Designing a nanobody against an aspartyl protease

The surface covered by this nanobody lay mostly on the β-strands of an aspartyl protease from unclassified Acidobacteriota. It offered a nonpolar patch of leucine, alanine and proline, together with a few charged side chains.

Target sequence: MKAGVPAMGMFEVKVKLASLTAPGRTEEVSLLVDTGATLSWIPREVLQKLGVTALSRLPFSLADGRRLERDVTAVLVTFDGRKAPVEVAFGEPGEEAVLGATALEGLGFMVEPVAKKLIPRDLLAL

Starting nanobody: DVQLVESGGGLVQPGGSLRLSCAASGDPISRYTVGWYRQAPGKQRELVATIFLRDLIFYADSVKGRFTISRDNAKNTVYLQMNSLRPEDTAVYYCNADSTSKVKSGDEYWGQGTLVTVSS

Folding the sequences together gives this model.
């Protein structure tokens, strides 16, 4: 997680999140695409509205060397017709909401940085 | 590090059942998110089912209601019970253990695969 770092050259996408146990419970959220973050970070209020509970609590290292712990859960992420279950961290107020590397891999997208959009990986695997 | 060995594949008629096993050694399987993937000839590998920590489970739409993933920590094994099998379920099935939910740098471990053939 890159708390406090300005989003230079990055872009946001709107995704739909759903509870894995109650898939009719959905929330839309805008997330900054950040391939430098392993997990996606979702605002805790959004995860609370989905009714999901923590599966684990993990330590993370920040770029400045500080360590912190965050609850982690799993949600269903949908974007542009693709969906995947991904683990996400509970983001606290003031932390950036990001779509991380594991979500991109699970959904099968790549980042096109010039066009600032996500493109399907399997369309390029010819 | 964890080592994974799949077993339980074979030839079965449509409508039949198989149970796949993913036996782990070297580390407790309970420390990992475990997924079953499958790859048919000429197709990309696709996710079939995932069991997360605390036994939270996901199934792909194509198998929901027919397949059941489970974990037996005492046997250090994850299972995929496959019922009502169809010809389109024919594939090599792989299990994957992902440590992303741990402090480590997201290492993935894969088995060698087990072949499931569903045909008359």
């Amino acid at each position: 997680m890159k708390a406090g770092v300005p989003a230079m050259g990055m872009f946001e996408v709107k995704v739909k999140l759903a509870s894995l146990t109650a898939p009719g419970r959905t929330e839309e959220v805008s997330l900054l695409v950040d391939t430098g973050a392993t997990l996606s970070w979702i605002p805790r209020e959004v995860l609370q509205k989905l009714g999901v509970t923590a599966l684990s609590r993990l330590p993370f290292s920040l770029a400045d060397g500080r360590r912190l712990e965050r609850d982690v859960t799993a949600v269903l992420v949908t974007f542009d017709g693709r969906k995947a279950p991904v683990e996400v961290a509970f983001g606290e107020p003031g932390e950036e909401a990001v779509l991380g590397a594991t979500a991109l891999e699970g959904l099968g997208f790549m980042v096109e940085p010039v066009a600032k959009k996500l493109i399907p990986r399997d369309l390029l695997a010819l | 590090d964890v080592q994974l060995v799949e077993s339980g594949g074979g030839l079965v008629q449509p409508g039949g059942s198989l149970r796949l096993s993913c036996a782990a050694s070297g580390d407790p399987i309970s420390r990992y998110t475990v997924g079953w993937y499958r790859q048919a000839p000429g197709k990309q590998r696709e996710l079939v089912a995932t069991i997360f920590l605390r036994d939270l489970i996901f199934y792909a739409d194509s198998v929901k209601g027919r397949f059941t993933i489970s974990r037996d920590n005492a046997k250090n094994t994850v299972y995929l019970q496959m019922n009502s099998l169809r010809p389109e379920d024919t594939a090599v099935y792989y299990c994957n253990a992902d440590s992303t939910s741990k402090v480590k740098s997201g290492d993935e471990y894969w088995g060698q695969g087990t072949l499931v053939t569903v045909s008359s």

Residues are numbered sequentially along each chain, without an antibody scheme. At the start, the binder's CDR2 loop used F52, L56 and F58 to cover target L20, L55, A74, L76 and P85. Binder T33 hydrogen-bonded to target E87, and binder D61 formed a salt bridge with target K83.

All structures were computed, and each outcome reflects a model's assessment of the interface rather than a measurement. Each trial altered the parent sequence, meaning the best binder up to that point.

Trial 1. According to the model, L53→F with L56→K likely diminished binding greatly. L53 had grazed target L55 and S56, while L56 had rested against target L20 and L55. The variant had no reliable pose. Added bulk or a charge beside nonpolar residues could have been responsible.

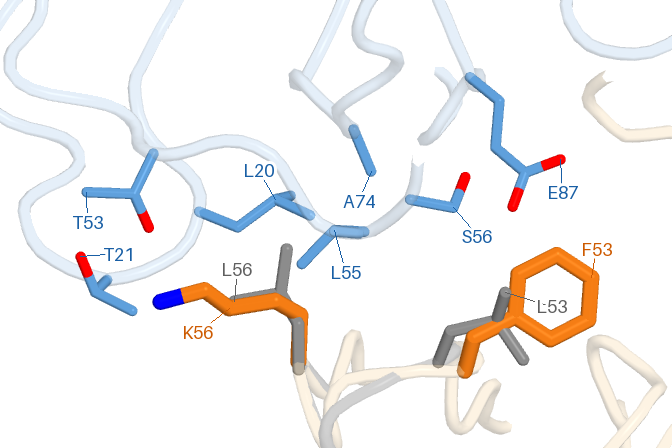
L53→F and L56→K overlaid on the parent's pose, with old side chains gray, new ones orange, and target residues including L20, L55 and S56 blue. Each close-up shows one of several predicted models, with close polar atoms joined by dashes; the discussion ignores those that don't recur across predictions.

Trial 2. Our model suggested that K102→L severely hindered recognition of the target. This CDR3 lysine had made no steady contact, yet the variant could not be placed with confidence. The contacts did not explain the loss.

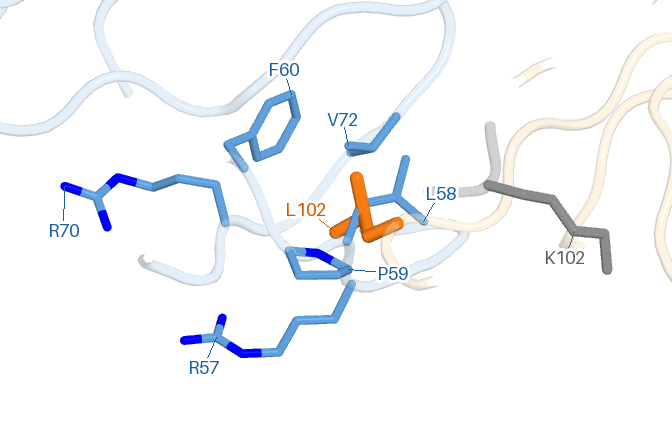
K102→L overlaid on the parent's pose, with target L58, P59 and F60.

Trial 3. When L53→Y was made, predicted binding fell sharply. Leucine had only brushed target L55 and S56, and tyrosine gave no dependable pose. Together with trial 1, this suggested that the position tolerated aromatic rings poorly.

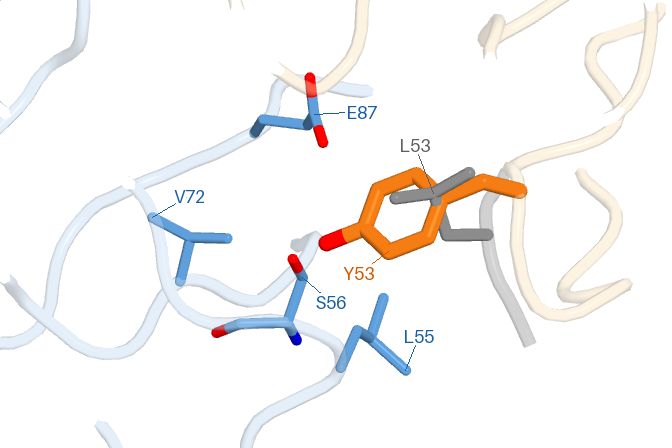
L53→Y with target L55, S56 and E87.

Trial 4. The variant with L56→D and S101→H was predicted to bind far less tightly than the parent sequence. L56 had covered target L20 and L55, and S101 had lightly touched target L58 and E87. No convincing pose emerged. Burying a carboxylate against leucines is costly, although the histidine may also have contributed.

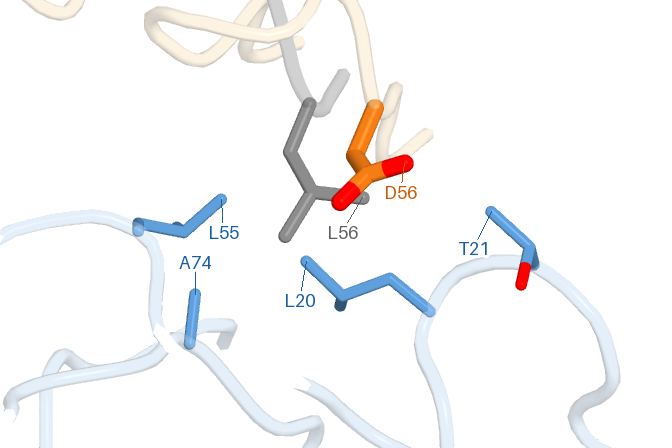
L56→D with target L20, L55 and A74.

Trial 5. With R54→G and L56→A, the binder's modelled hold was much weaker. R54 had lain against target L55 and hydrogen-bonded to its backbone, and L56 had met target L20 and L55. The pose became uncertain, plausibly because the two small residues left this patch uncovered.

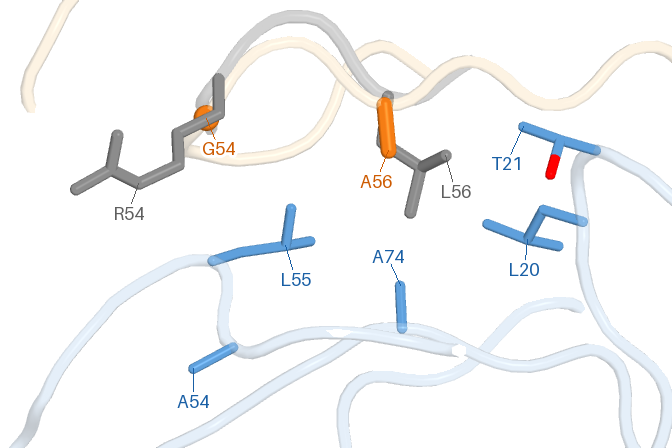
R54→G and L56→A with target L20, A54 and L55.

Trial 6. For F58→Y with G106→L, binding was expected to be stronger than the parent's. Tyrosine kept phenylalanine's contacts with target L20, L76 and P85, while L106 just reached target T102, where glycine had had no steady partner. Neither replacement could be credited separately, and both entered the parent sequence.

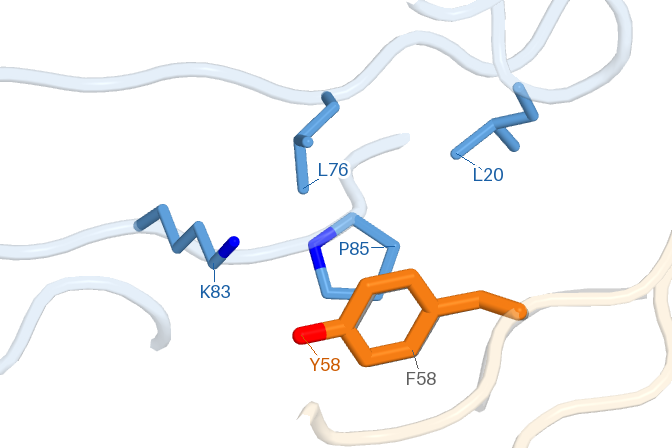
F58→Y with target L20, L76, K83 and P85.

Trial 7. By the model's account, T100→Y likely enhanced binding. Threonine had contacted target E87, and tyrosine reached target L58 as well. The larger ring probably helped by covering more nonpolar surface, and it was kept.

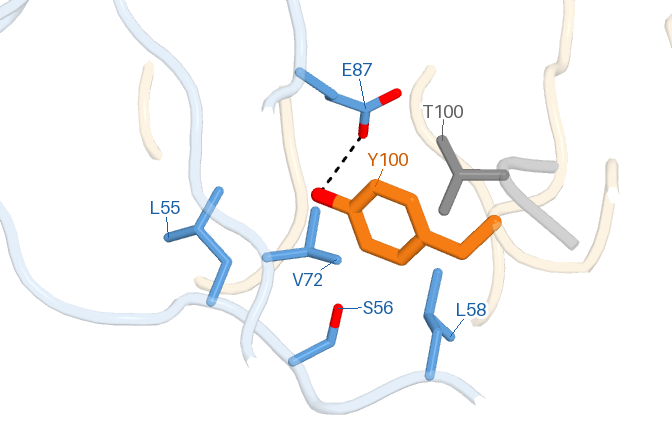
T100→Y with target L58, V72 and E87.

Trial 8. The model suggested that V103→Y left recognition about the same. Both side chains lay against target P59 and F60, so the extra bulk found no new partner. The parent sequence retained valine.

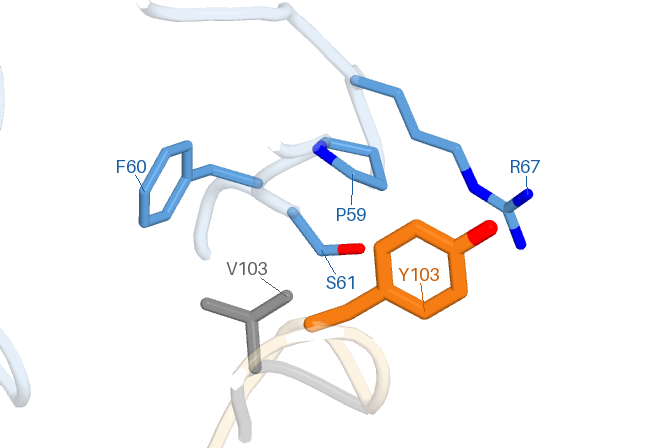
V103→Y with target P59, F60 and R67.

Trial 9. Once Y58→A was introduced, computed binding dropped steeply. The ring had spanned target L20, L76 and P85, and without it no trustworthy pose remained. A methyl group was presumably too small to cover that surface.

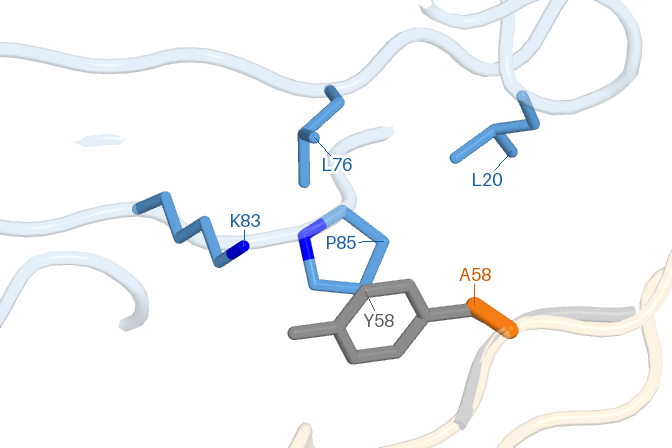
Y58→A overlaid on the parent's pose, with target L20, L76 and P85.

Trial 10. The K104→G variant was predicted to bind more tightly than the parent sequence. Lysine had had no steady partner, whereas the glycine backbone hydrogen-bonded to target T38. Elsewhere, binder Y100 lost its packing against target E87, as did binder V103 against target F60. Glycine's flexibility may have let CDR3 settle differently. The replacement was carried forward.

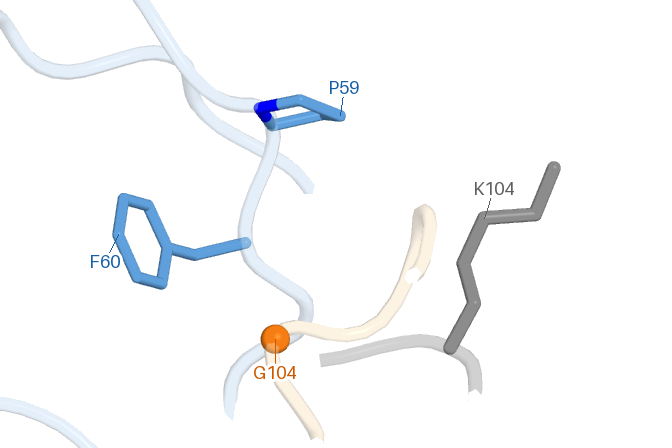
K104→G with target P59 and F60, the parent overlaid on the new pose.

Trial 11. With F52→H and S105→F, the predicted hold on the target was far weaker. F52 had sat among target L20, L55, A74, P85 and E87, while S105 had grazed target T38. The variant lacked a reliable pose. A more polar ring may have suited the mostly nonpolar patch poorly, but the bulk at 105 was also a possible cause.

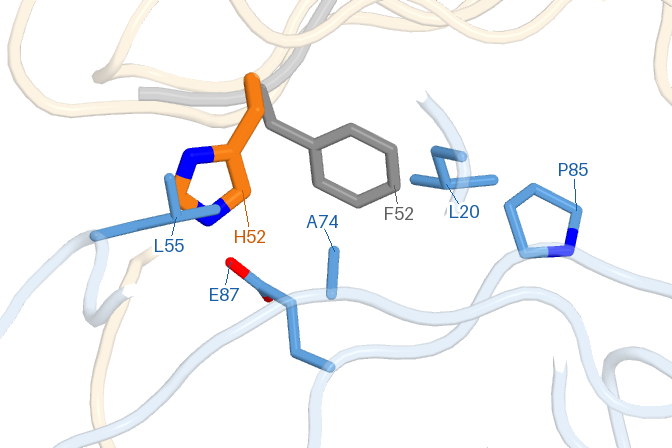
F52→H overlaid on the parent's pose, with target L20, A74, P85 and E87.

Trial 12. For R54→L with Y58→N, we expected much weaker binding than the parent's. Leucine had no side-chain donor to bond with the backbone of target L55, and asparagine had no ring to cover target L20, L76 and P85. Either loss could explain why the variant was not placed with confidence.

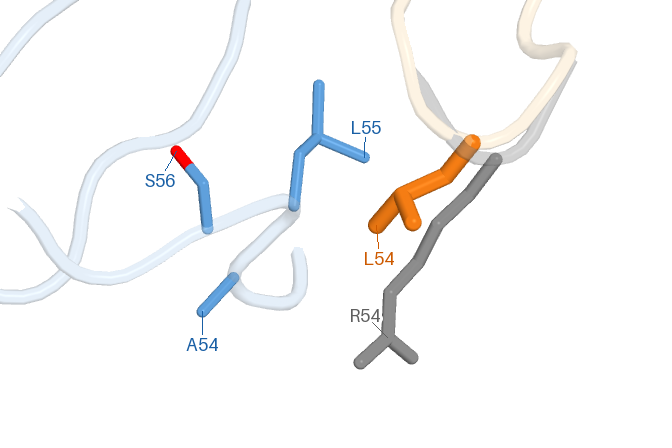
R54→L overlaid on the parent's pose, with target A54, L55 and S56.

Trial 13. From what the model showed, F52→I with R54→L likely diminished binding severely. The pair removed both the ring beside target A74 and P85 and the arginine bonded to target L55. No dependable pose resulted, suggesting that nonpolar character alone was insufficient at one or both positions.

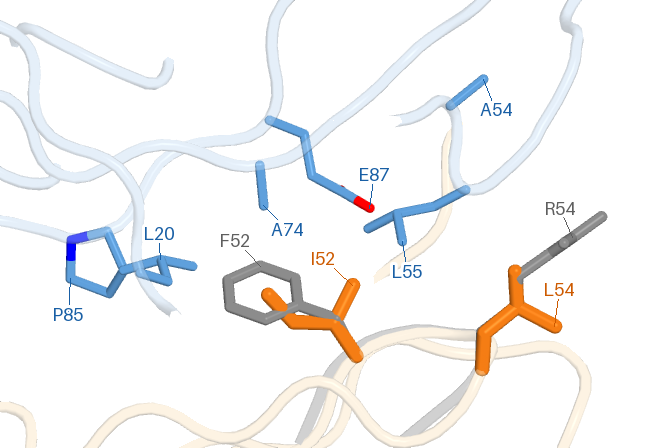
F52→I and R54→L overlaid on the parent's pose, with target L55, A74 and P85.

Trial 14. Our model indicated that L56→W greatly hindered recognition. Leucine had fitted against target L20 and L55, while tryptophan left the pose uncertain. Since both are hydrophobic, size or shape probably mattered here.

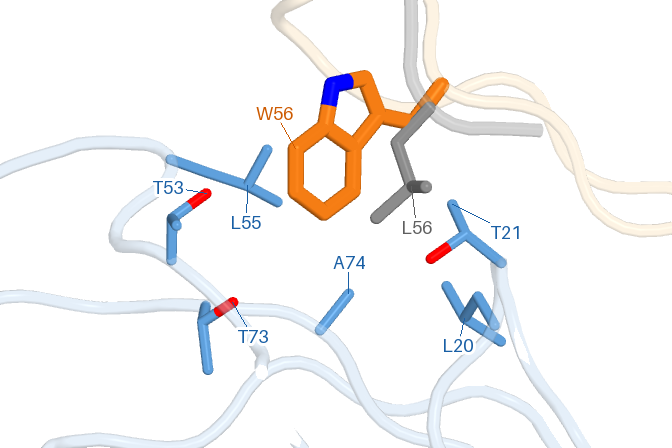
L56→W with target L20, L55 and A74.

Trial 15. When D98→K and K102→L were made together, predicted binding went up. Neither residue at 98 touched the target steadily. K102 had by now been brushing target P59 and R67; leucine settled against P59, and binder Y100 regained its packing against target E87. Both replacements were kept. Because K102→L alone had fared badly in trial 2, its effect seemed to depend on K98, the intervening replacements, or both.

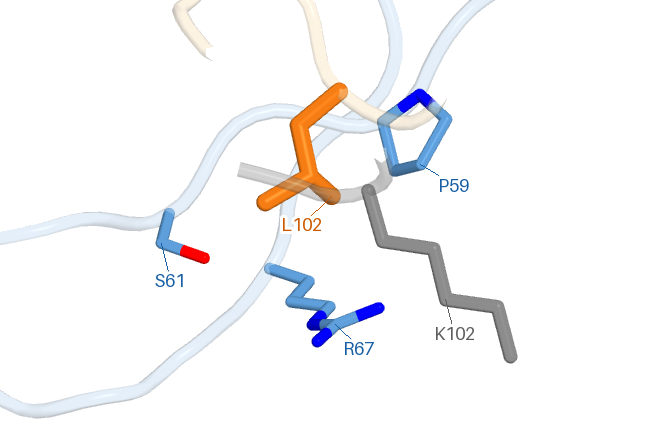
K102→L with target P59, S61 and R67.

Trial 16. The variant with F52→L and L53→V was expected to bind far less tightly than the parent sequence. F52 had pressed against target L20, A74, P85 and E87, but leucine merely grazed the first three. Position 53 stayed in light contact, trading target S56 for E87. Binder Y100 gained contact with target T102 but lost its hydrogen bond to E87. Poorer packing at 52 was a plausible cause, though it was not tested alone.

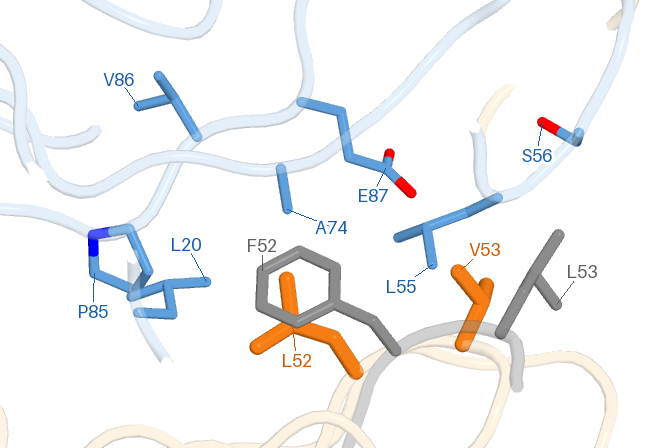
F52→L and L53→V with target L20, L55, A74, P85 and E87.

The best design came from trial 15 and was predicted to bind far better than the starting nanobody. It carried F58→Y, D98→K, T100→Y, K102→L, K104→G and G106→L.

Final sequence: DVQLVESGGGLVQPGGSLRLSCAASGDPISRYTVGWYRQAPGKQRELVATIFLRDLIYYADSVKGRFTISRDNAKNTVYLQMNSLRPEDTAVYYCNAKSYSLVGSLDEYWGQGTLVTVSS

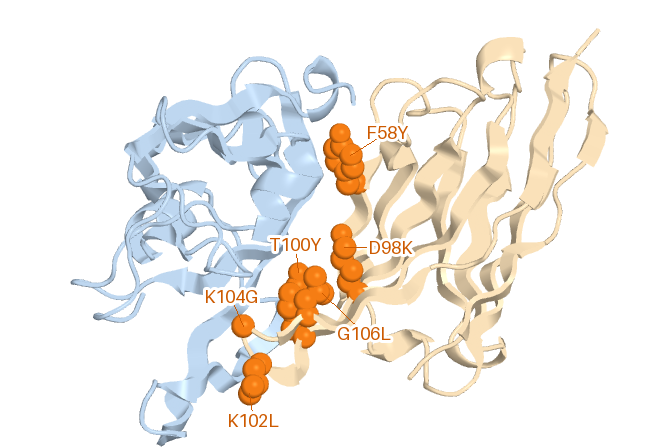
The final complex, with the target pale blue, the binder pale orange and side chains that differ from the start as orange spheres.

For this target, the predictions favored a CDR2 closely fitted to the nonpolar patch around target L20, L55 and P85. That meant phenylalanine at binder position 52, leucine at 53 and 56, an aromatic ring at 58, and arginine at 54 bonding to the target backbone, although 52 and 54 were only ever changed alongside another position. Binder T33 and D61 supplied polar links to target E87 and K83.

In CDR3, the predictions favored tyrosine at 100, which lay against target L39 and L58 and hydrogen-bonded to E87, and glycine at 104, whose backbone bonded to target T38. Leucine at 102, accompanied by lysine at 98, covered target P59. Valine sufficed at 103, contacting target L39, W41, L58 and F60 and pairing its backbone with that of P59. The clearest things to avoid were tyrosine at binder position 53, tryptophan at 56 and loss of the ring at 58. Paired replacements also argued against a charge at 56 and against giving up F52 or R54.